Researcher: The target is crystal protein ET79 from Pseudomonas, possibly a single domain of it, and the binder is a nanobody.

Target sequence: MAARSVDVYFENYLNYSLSLKQDSLKLDHGIWDIYPPQKIVQADSGTPGKGHWKTESDGFATGTEGSCTYAFYDAAADQICYVNVHWDDPYAGSNEYDITTDSVNAKVSYSGGDGDNASVTFKIEPR

Starting nanobody: QVQLVESGGGLVQAGDSLRLSCAASGRTLSNYPMGWFRQALGKEREFVAVINWDDDFSYYTDSVKGRFTISRDNAKNTVYLQMNSLKPEDTAVYYCARSGNKKGKIGLKPYRYEYWGQGTQVTVSS

In silico complex, binder last:
């Protein structure tokens, strides 16, 4: 088991699929164990589309930190919108997570993510 | 002022491929979102594909996903649409368009685009 690892779960409650933005994968620390999927499907009758990925520390006294961006078309706004996801499980200090979007019609949140081998769930849903 | 000229259209059979080109003169396409639209006889102009200003993202209408690819060559000031596995329903006049907004947001509706070419006809027979 790596000294630090993050399982990232993503729940998409929008009626739009999310597509991984080409070349958005960034790993400031660690290695990829499971890559983010190219697509996170739209919700179906209240059941969210789901994504999962995992990164872990690579070597002694290190953590894992990364980011990726998904895109979707917000038809009401006629805008391609982005969802930026960031996770950081450092060797020393507290875990940090961020999720943002430029969609005025969606809201984002996260839960969990404590511990050295963390599981965090990010969500996007209609505002 | 930007002038956009599409080329590469023609009459082909279902299953064939075509590559459309959109060459710009007067001003650069670099750092502007670019799109392809099409208009079939008796229909409104519809979105086909868009490429982001930095070429890091492309988006397609559902009916062409997996078959069409948008790309850009900044050195040639040209945008392309590679169309594979063509179907009769792809028959239309194809228009290239440039956003008015350098590094701007991407939308799929025509009002987002300030400059347009004159179009090139693509006809796909069964």
């Amino acid at each position: 088991m790596a000294a630090r690892s993050v399982d990232v779960y993503f729940e998409n409650y929008l009626n739009y699929s999310l597509s991984l933005k080409q070349d958005s994968l960034k790993l400031d620390h660690g290695i990829w164990d499971i890559y983010p999927p190219q697509k996170i499907v739209q919700a179906d009758s209240g059941t969210p589309g789901k994504g999962h990925w995992k990164t872990e520390s690579d070597g002694f006294a290190t953590g894992t930190e990364g980011s990726c961006t998904y895109a979707f078309y917000d038809a009401a706004a006629d805008q391609i919108c982005y969802v930026n996801v960031h996770w950081d499980d450092p060797y020393a200090g507290s875990n940090e997570y961020d999720i943002t979007t430029d969609s005025v019609n969606a809201k984002v949140s996260y839960s969990g993510g404590d511990g050295d081998n963390a599981s965090v769930t990010f969500k996007i849903e209609p505002r | 002022q930007v002038q956009l000229v599409e080329s590469g259209g023609g009459l082909v059979q279902a299953g064939d491929s075509l590559r459309l080109s959109c060459a710009a003169s007067g001003r650069t396409l670099s750092n502007y979102p670019m799109g392809w639209f099409r208009q079939a006889l008796g229909k409104e102009r519809e979105f086909v594909a868009v490429i982001n200003w930095d070429d890091d993202f492309s988006y397609y209408t559902d009916s062409v996903k997996g078959r069409f690819t948008i790309s850009r060559d900044n050195a040639k000031n040209t945008v392309y649409l590679q169309m594979n596995s063509l179907k009769p329903e792809d028959t239309a006049v194809y228009y290239c368009a440039r956003s008015g907004n350098k590094k701007g947001k991407i939308g799929l509706k025509p009002y987002r685009y300030e400059y347009w070419g004159q179009g090139t006809q693509v006809t796909v027979s069964s």

Where is the site?

Modeller: It lies on target strands carrying Ala71, Tyr73, Asp78, Gln79 and Ile80, with the loop residue Lys21 alongside. The nanobody reaches it through its CDR2 and CDR3 loops. Numbering runs sequentially along each chain, not by an antibody scheme. All structures and binding effects here are predictions, and experiments might show otherwise.

Researcher: With the starting design as the reference, what does Lys105→Ile/Arg112→Asn in CDR3 do?

Modeller: It is predicted to impair binding severely. Lys105 rests against target Gln79, while Arg112 forms a salt bridge with target Asp78 and hydrogen-bonds to the backbone there and at Ala77. The candidate cannot be placed reliably. Losing positive charge near Asp78 may be responsible, but the two effects cannot be separated.

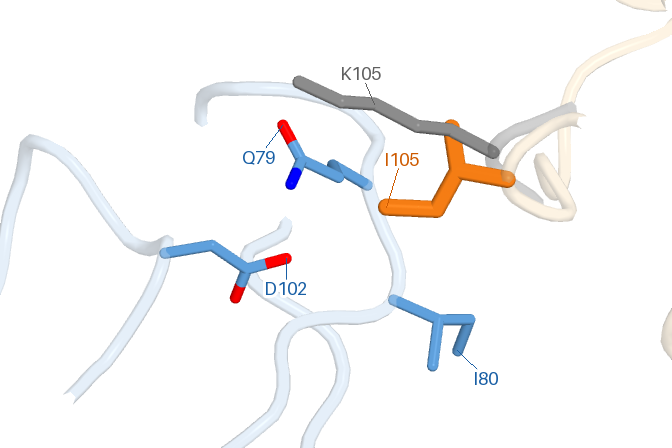
Lys105→Ile, overlaid on the reference pose, with the old side chain gray, the new one orange, and target Gln79, Ile80 and Asp102 blue. Here and below, any dashes link polar atoms that lie close in one sampled model; the text goes by what most predictions agree on, which may be fewer bonds.

Researcher: What about Asn52→Ser/Leu108→Ser, in CDR2 and CDR3?

Modeller: This too is predicted to impair binding greatly. Asn52 only grazes target Tyr82, whereas Leu108 lies against target Tyr73. A small polar serine would probably cover that ring poorly, though there is no trustworthy pose to show it, and either replacement could contribute.

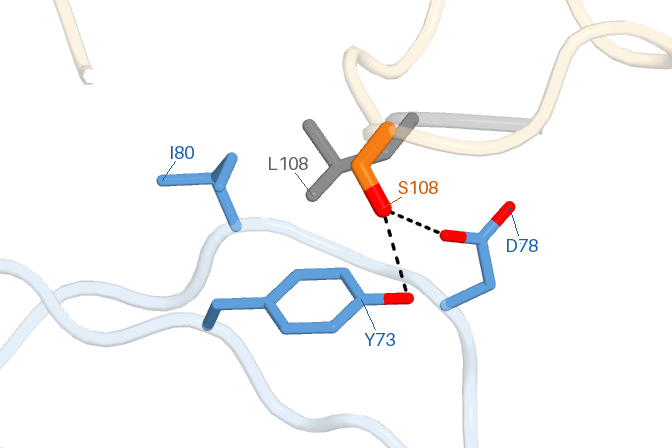
Leu108→Ser beside target Tyr73, Asp78 and Ile80.

Researcher: And Pro33→Ala in CDR1?

Modeller: It is predicted to improve binding, and this candidate becomes the reference. Neither residue keeps a contact with the target, so contacts do not explain the gain. Removing proline's backbone constraint might let the loops settle differently.

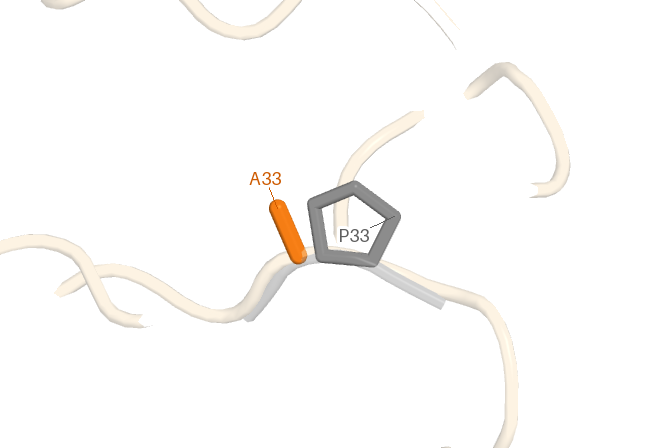
Pro33→Ala, with no target residue near enough to draw.

Researcher: How does Tyr59→Trp/Gly100→Asn/Tyr111→Lys fare?

Modeller: Binding is predicted to improve, so all three carry forward. In CDR2, Tyr59 covered target Tyr73 and Ile80, and the larger tryptophan also reaches Ser19, Ala71 and Phe72. In CDR3, position 100 has no lasting contact either way, and Lys111 gives up tyrosine's by now marginal touch on target Ala77 and Asp78.

Elsewhere, binder Phe57 gains target Tyr82, while binder Asp56 loses its packing against target Lys21 and Gln22 and its backbone hydrogen bond to the latter. Broader aromatic coverage is a plausible source of the gain, but this candidate does not isolate it.

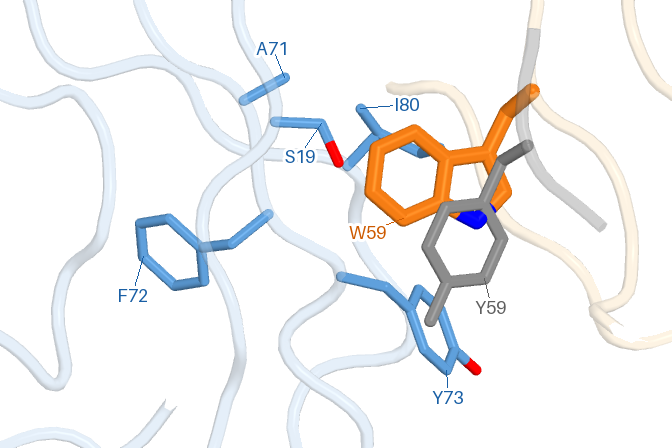
Tyr59→Trp among target Ser19, Ala71, Phe72, Tyr73 and Ile80.

Researcher: What happens with Leu108→Gly in CDR3?

Modeller: On its own, it is predicted to impair binding sharply. The backbone hydrogen bond to target Asp78 survives, but leucine's packing against target Tyr73 and Ile80 disappears. That suggests the hydrophobic side chain matters in its own right.

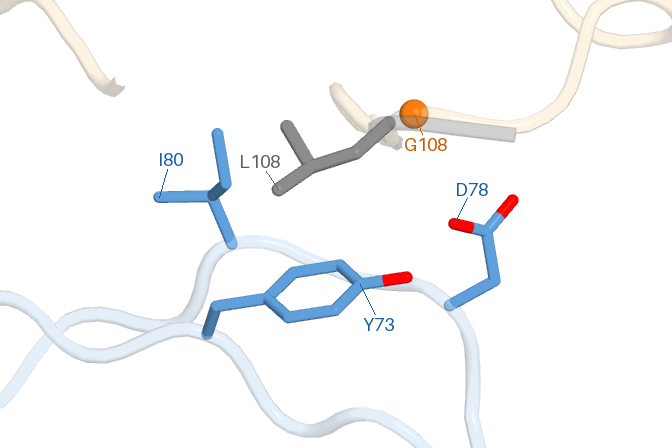
Leu108→Gly near target Tyr73, Asp78 and Ile80.

Researcher: And Arg112→Glu, in the same loop?

Modeller: The charge reversal is predicted to impair binding. Arginine pairs with target Asp78 and donates hydrogen bonds to the backbone of target Ala77 and Asp78. Glutamate loses these and puts one carboxylate beside another, which probably adds repulsion.

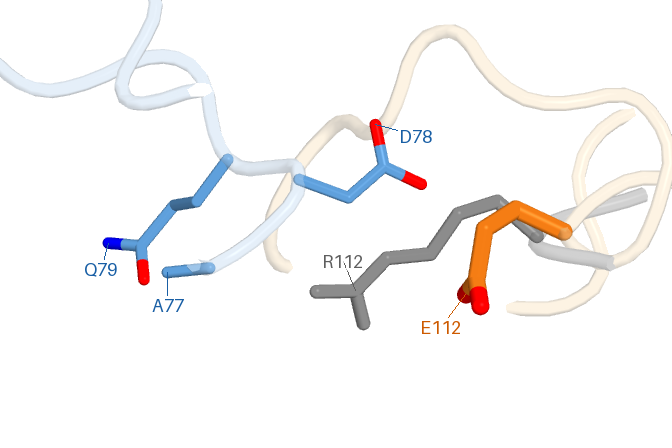
Arg112→Glu with target Ala77, Asp78 and Gln79.

Researcher: What comes of Phe57→Leu/Gly107→Asn/Lys109→Arg?

Modeller: Together they are predicted to impair binding heavily, leaving no dependable pose. In the reference, Phe57 of CDR2 spans target Lys21, Ala71, Ile80 and Tyr82. In CDR3, Gly107 skims target Asp78, while Lys109 leans on that residue and hydrogen-bonds to it through its own backbone. Lost aromatic surface or crowding near Asp78 could each be the cause.

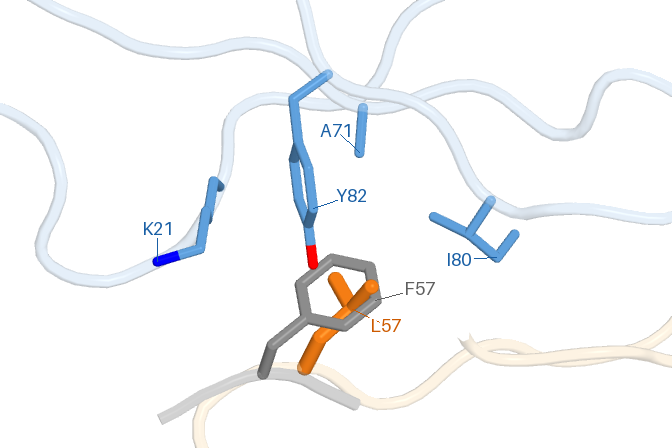
Phe57→Leu among target Lys21, Ala71, Ile80 and Tyr82.

Researcher: How about Leu108→Phe?

Modeller: Phenylalanine is predicted to impair binding. It still meets target Tyr73 and Ile80 and keeps the backbone bond to target Asp78, so the contacts alone give no explanation. A flat, rigid ring may fit there less well than branched leucine.

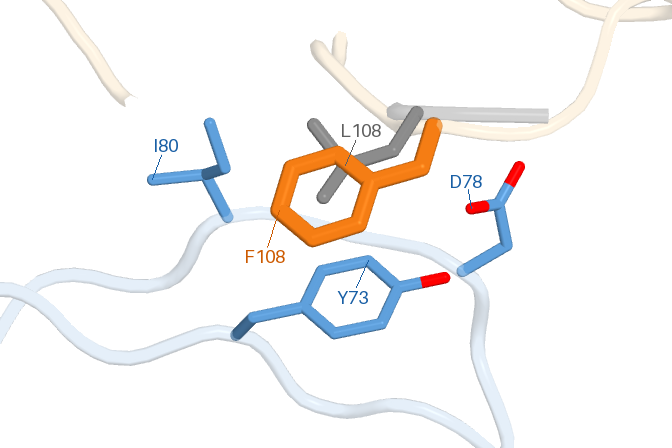
Leu108→Phe beside target Tyr73, Asp78 and Ile80.

Researcher: What does Ile106→Met do in CDR3?

Modeller: Predicted binding is essentially unchanged, and the reference keeps isoleucine. Both residues sit against target Ile80 and share a backbone-to-backbone hydrogen bond with it. That bond needs no particular side chain, and methionine apparently offers comparable hydrophobic contact.

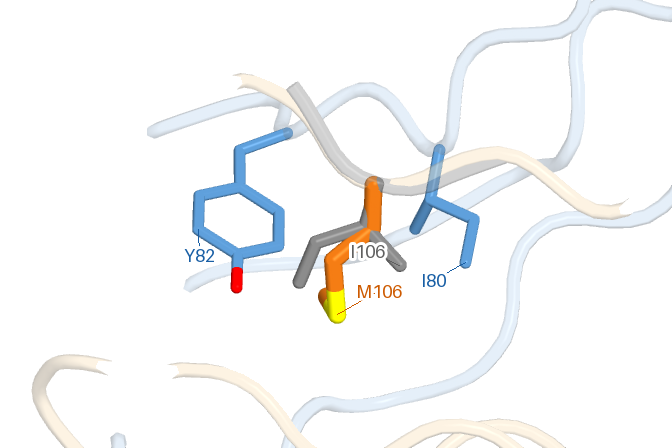
Ile106→Met near target Ile80 and Tyr82.

Researcher: And Trp59→Leu/Leu108→Gly/Lys111→Arg?

Modeller: That combination is predicted to impair binding drastically, and its placement is uncertain. Lys111 has no stable contact to lose, but Trp59 and Leu108 both cover target Tyr73 and Ile80. Glycine at 108 was already very costly alone, so this says little about the other two replacements.

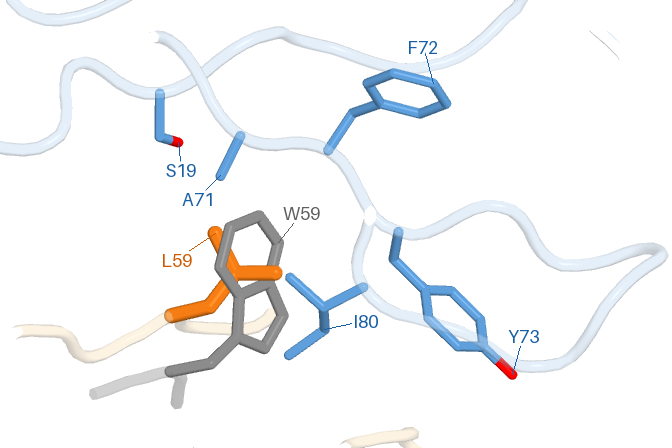
Trp59→Leu with target Ser19, Ala71, Phe72, Tyr73 and Ile80.

Researcher: What about Asp56→Gln/Ser58→Thr in CDR2?

Modeller: The pair is predicted to leave binding about the same, and is not kept. Asp56's salt bridge to target Lys21 and Ser58's hydrogen bond to target Gln22 both vanish. These polar links seem to add little, perhaps because water can satisfy the same groups.

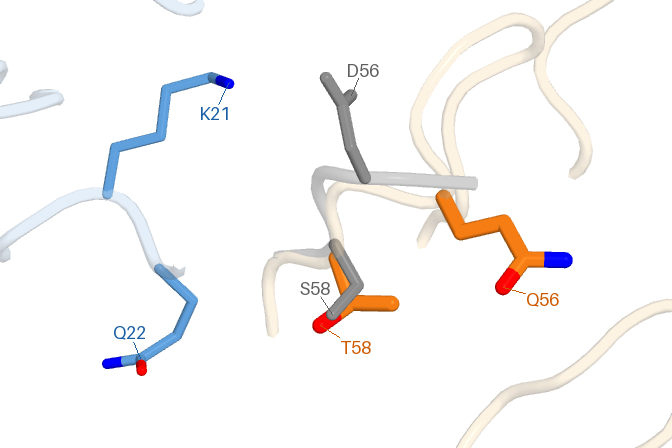
Asp56→Gln/Ser58→Thr beside target Lys21 and Gln22.

Researcher: How does Asp56→Met/Leu108→Met compare?

Modeller: It is predicted to impair binding. Met56 trades the salt bridge for faint contact with target Lys21 and Asp23. Met108 keeps target Tyr73 and the backbone bond to Asp78, but loses Ile80. Since the previous candidate tolerated losing that bridge, position 108 is the likelier cause, though this is unproven.

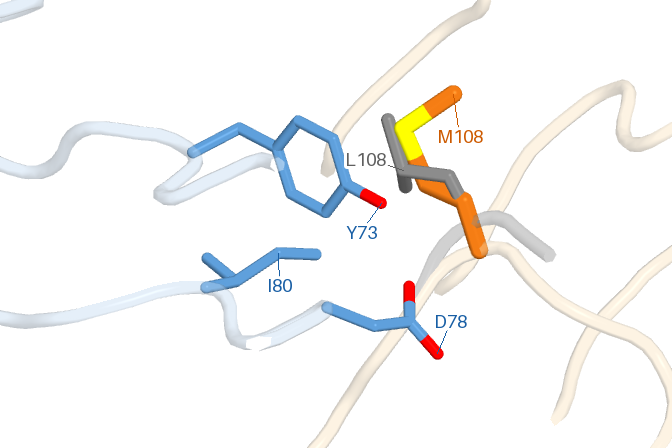
Leu108→Met near target Tyr73, Asp78 and Ile80.

Researcher: And Trp59→Asn?

Modeller: This single replacement is predicted to impair binding strongly. Tryptophan spreads across target Ser19, Ala71, Phe72, Tyr73 and Ile80, while asparagine scarcely reaches Tyr73 and Ile80. This largely nonpolar patch appears to need a broad partner, which a short amide cannot supply.

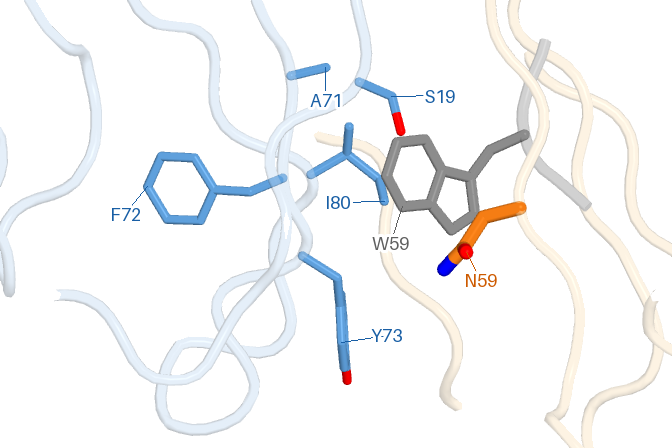
Trp59→Asn among target Ser19, Ala71, Phe72, Tyr73 and Ile80.

Researcher: What is the effect of Trp59→Arg/Gly107→Asp?

Modeller: A large impairment of binding is predicted, with no credible pose. Arginine would bring charge to the nonpolar patch that tryptophan covers, and aspartate would put an acid where glycine brushes target Asp78. Either could account for the result.

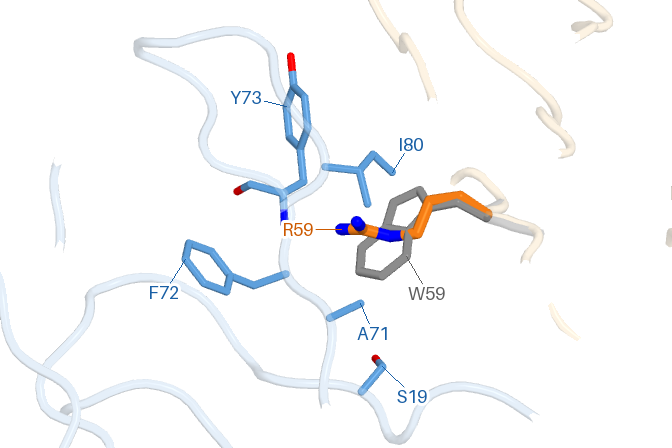
Trp59→Arg, overlaid on the reference pose, with target Ser19, Ala71, Phe72, Tyr73 and Ile80.

Researcher: What about Asp56→Gly/Asn101→Trp?

Modeller: It is predicted to improve binding and becomes the reference. In CDR3, Asn101 had no regular partner, but Trp101 lies against target Gln79, which binder Lys105 no longer does. Gly56 loses the salt bridge to target Lys21, and neighbouring binder Asp55 takes it up. Binder Arg112 also loses its hydrogen bond to the backbone of target Asp78. The gain could come from the new ring, a more flexible CDR2, or both.

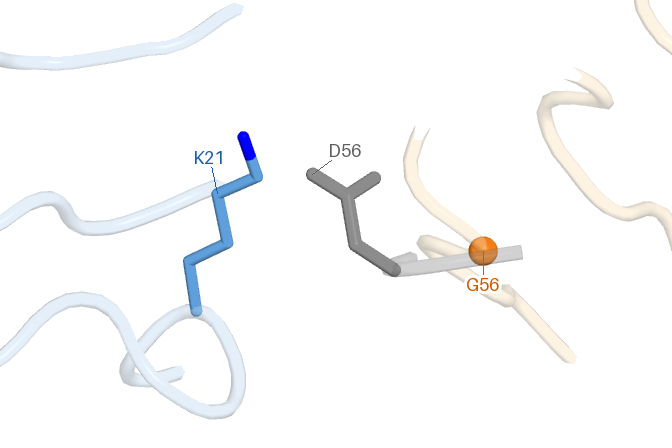
Asp56→Gly beside target Lys21.

Researcher: And Gly107→His in CDR3?

Modeller: Histidine is predicted to impair binding severely, so glycine stays. Where glycine hardly met target Asp78, histidine hydrogen-bonds to its backbone. Binder Trp59 picks up target Ser19 and binder Lys105 returns to target Gln79, but Trp101 loses its contact there. The added bulk may reshape the loop at a cost the new contacts cannot repay.

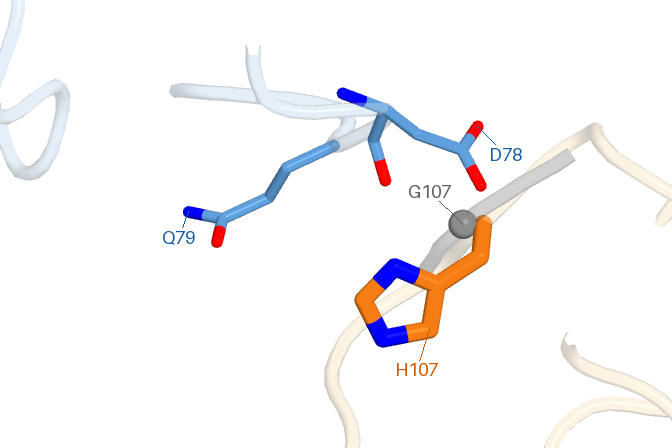
Gly107→His near target Asp78 and Gln79.

Researcher: Which design is best overall?

Modeller: The one carrying Pro33→Ala/Asp56→Gly/Tyr59→Trp/Gly100→Asn/Asn101→Trp/Tyr111→Lys. Together these are predicted to improve binding greatly over the start, and the interface is modelled with confidence.

Its sequence: QVQLVESGGGLVQAGDSLRLSCAASGRTLSNYAMGWFRQALGKEREFVAVINWDDGFSWYTDSVKGRFTISRDNAKNTVYLQMNSLKPEDTAVYYCARSNWKKGKIGLKPKRYEYWGQGTQVTVSS

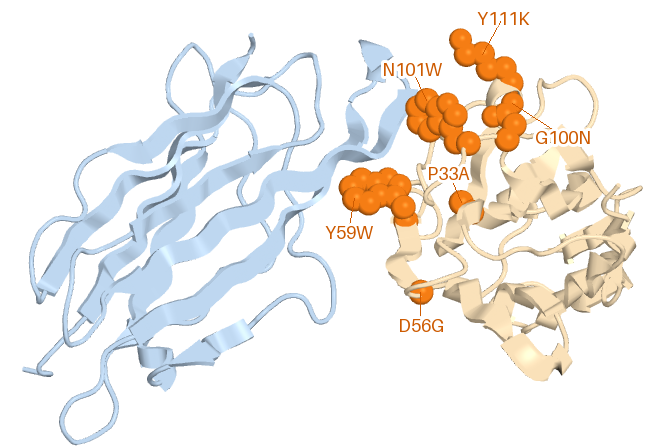
The whole final complex, with the target pale blue, the binder pale orange, and side chains that differ from the start as orange spheres.

Researcher: What does this target want from a binder?

Modeller: The predictions favor hydrophobic cover over target Ala71, Tyr73 and Ile80. On the binder, that means a broad aromatic at 59 and leucine at 108, where both glycine and phenylalanine do worse. Phe57 adds to the cover, though it is never changed alone, and position 106 accepts isoleucine or methionine while pairing with the target backbone.

They also favor a positive side chain at binder 112 facing target Asp78, backbone hydrogen bonds to that residue from binder 108 and 109, and glycine at 107. Ala33 helps without direct contact, and Gly56 with Trp101 is favored as a pair, while the salt bridge from position 56 seems dispensable. They argue against negative charge near target Asp78, bulk at binder 107, and small or polar side chains at binder 59 and 108.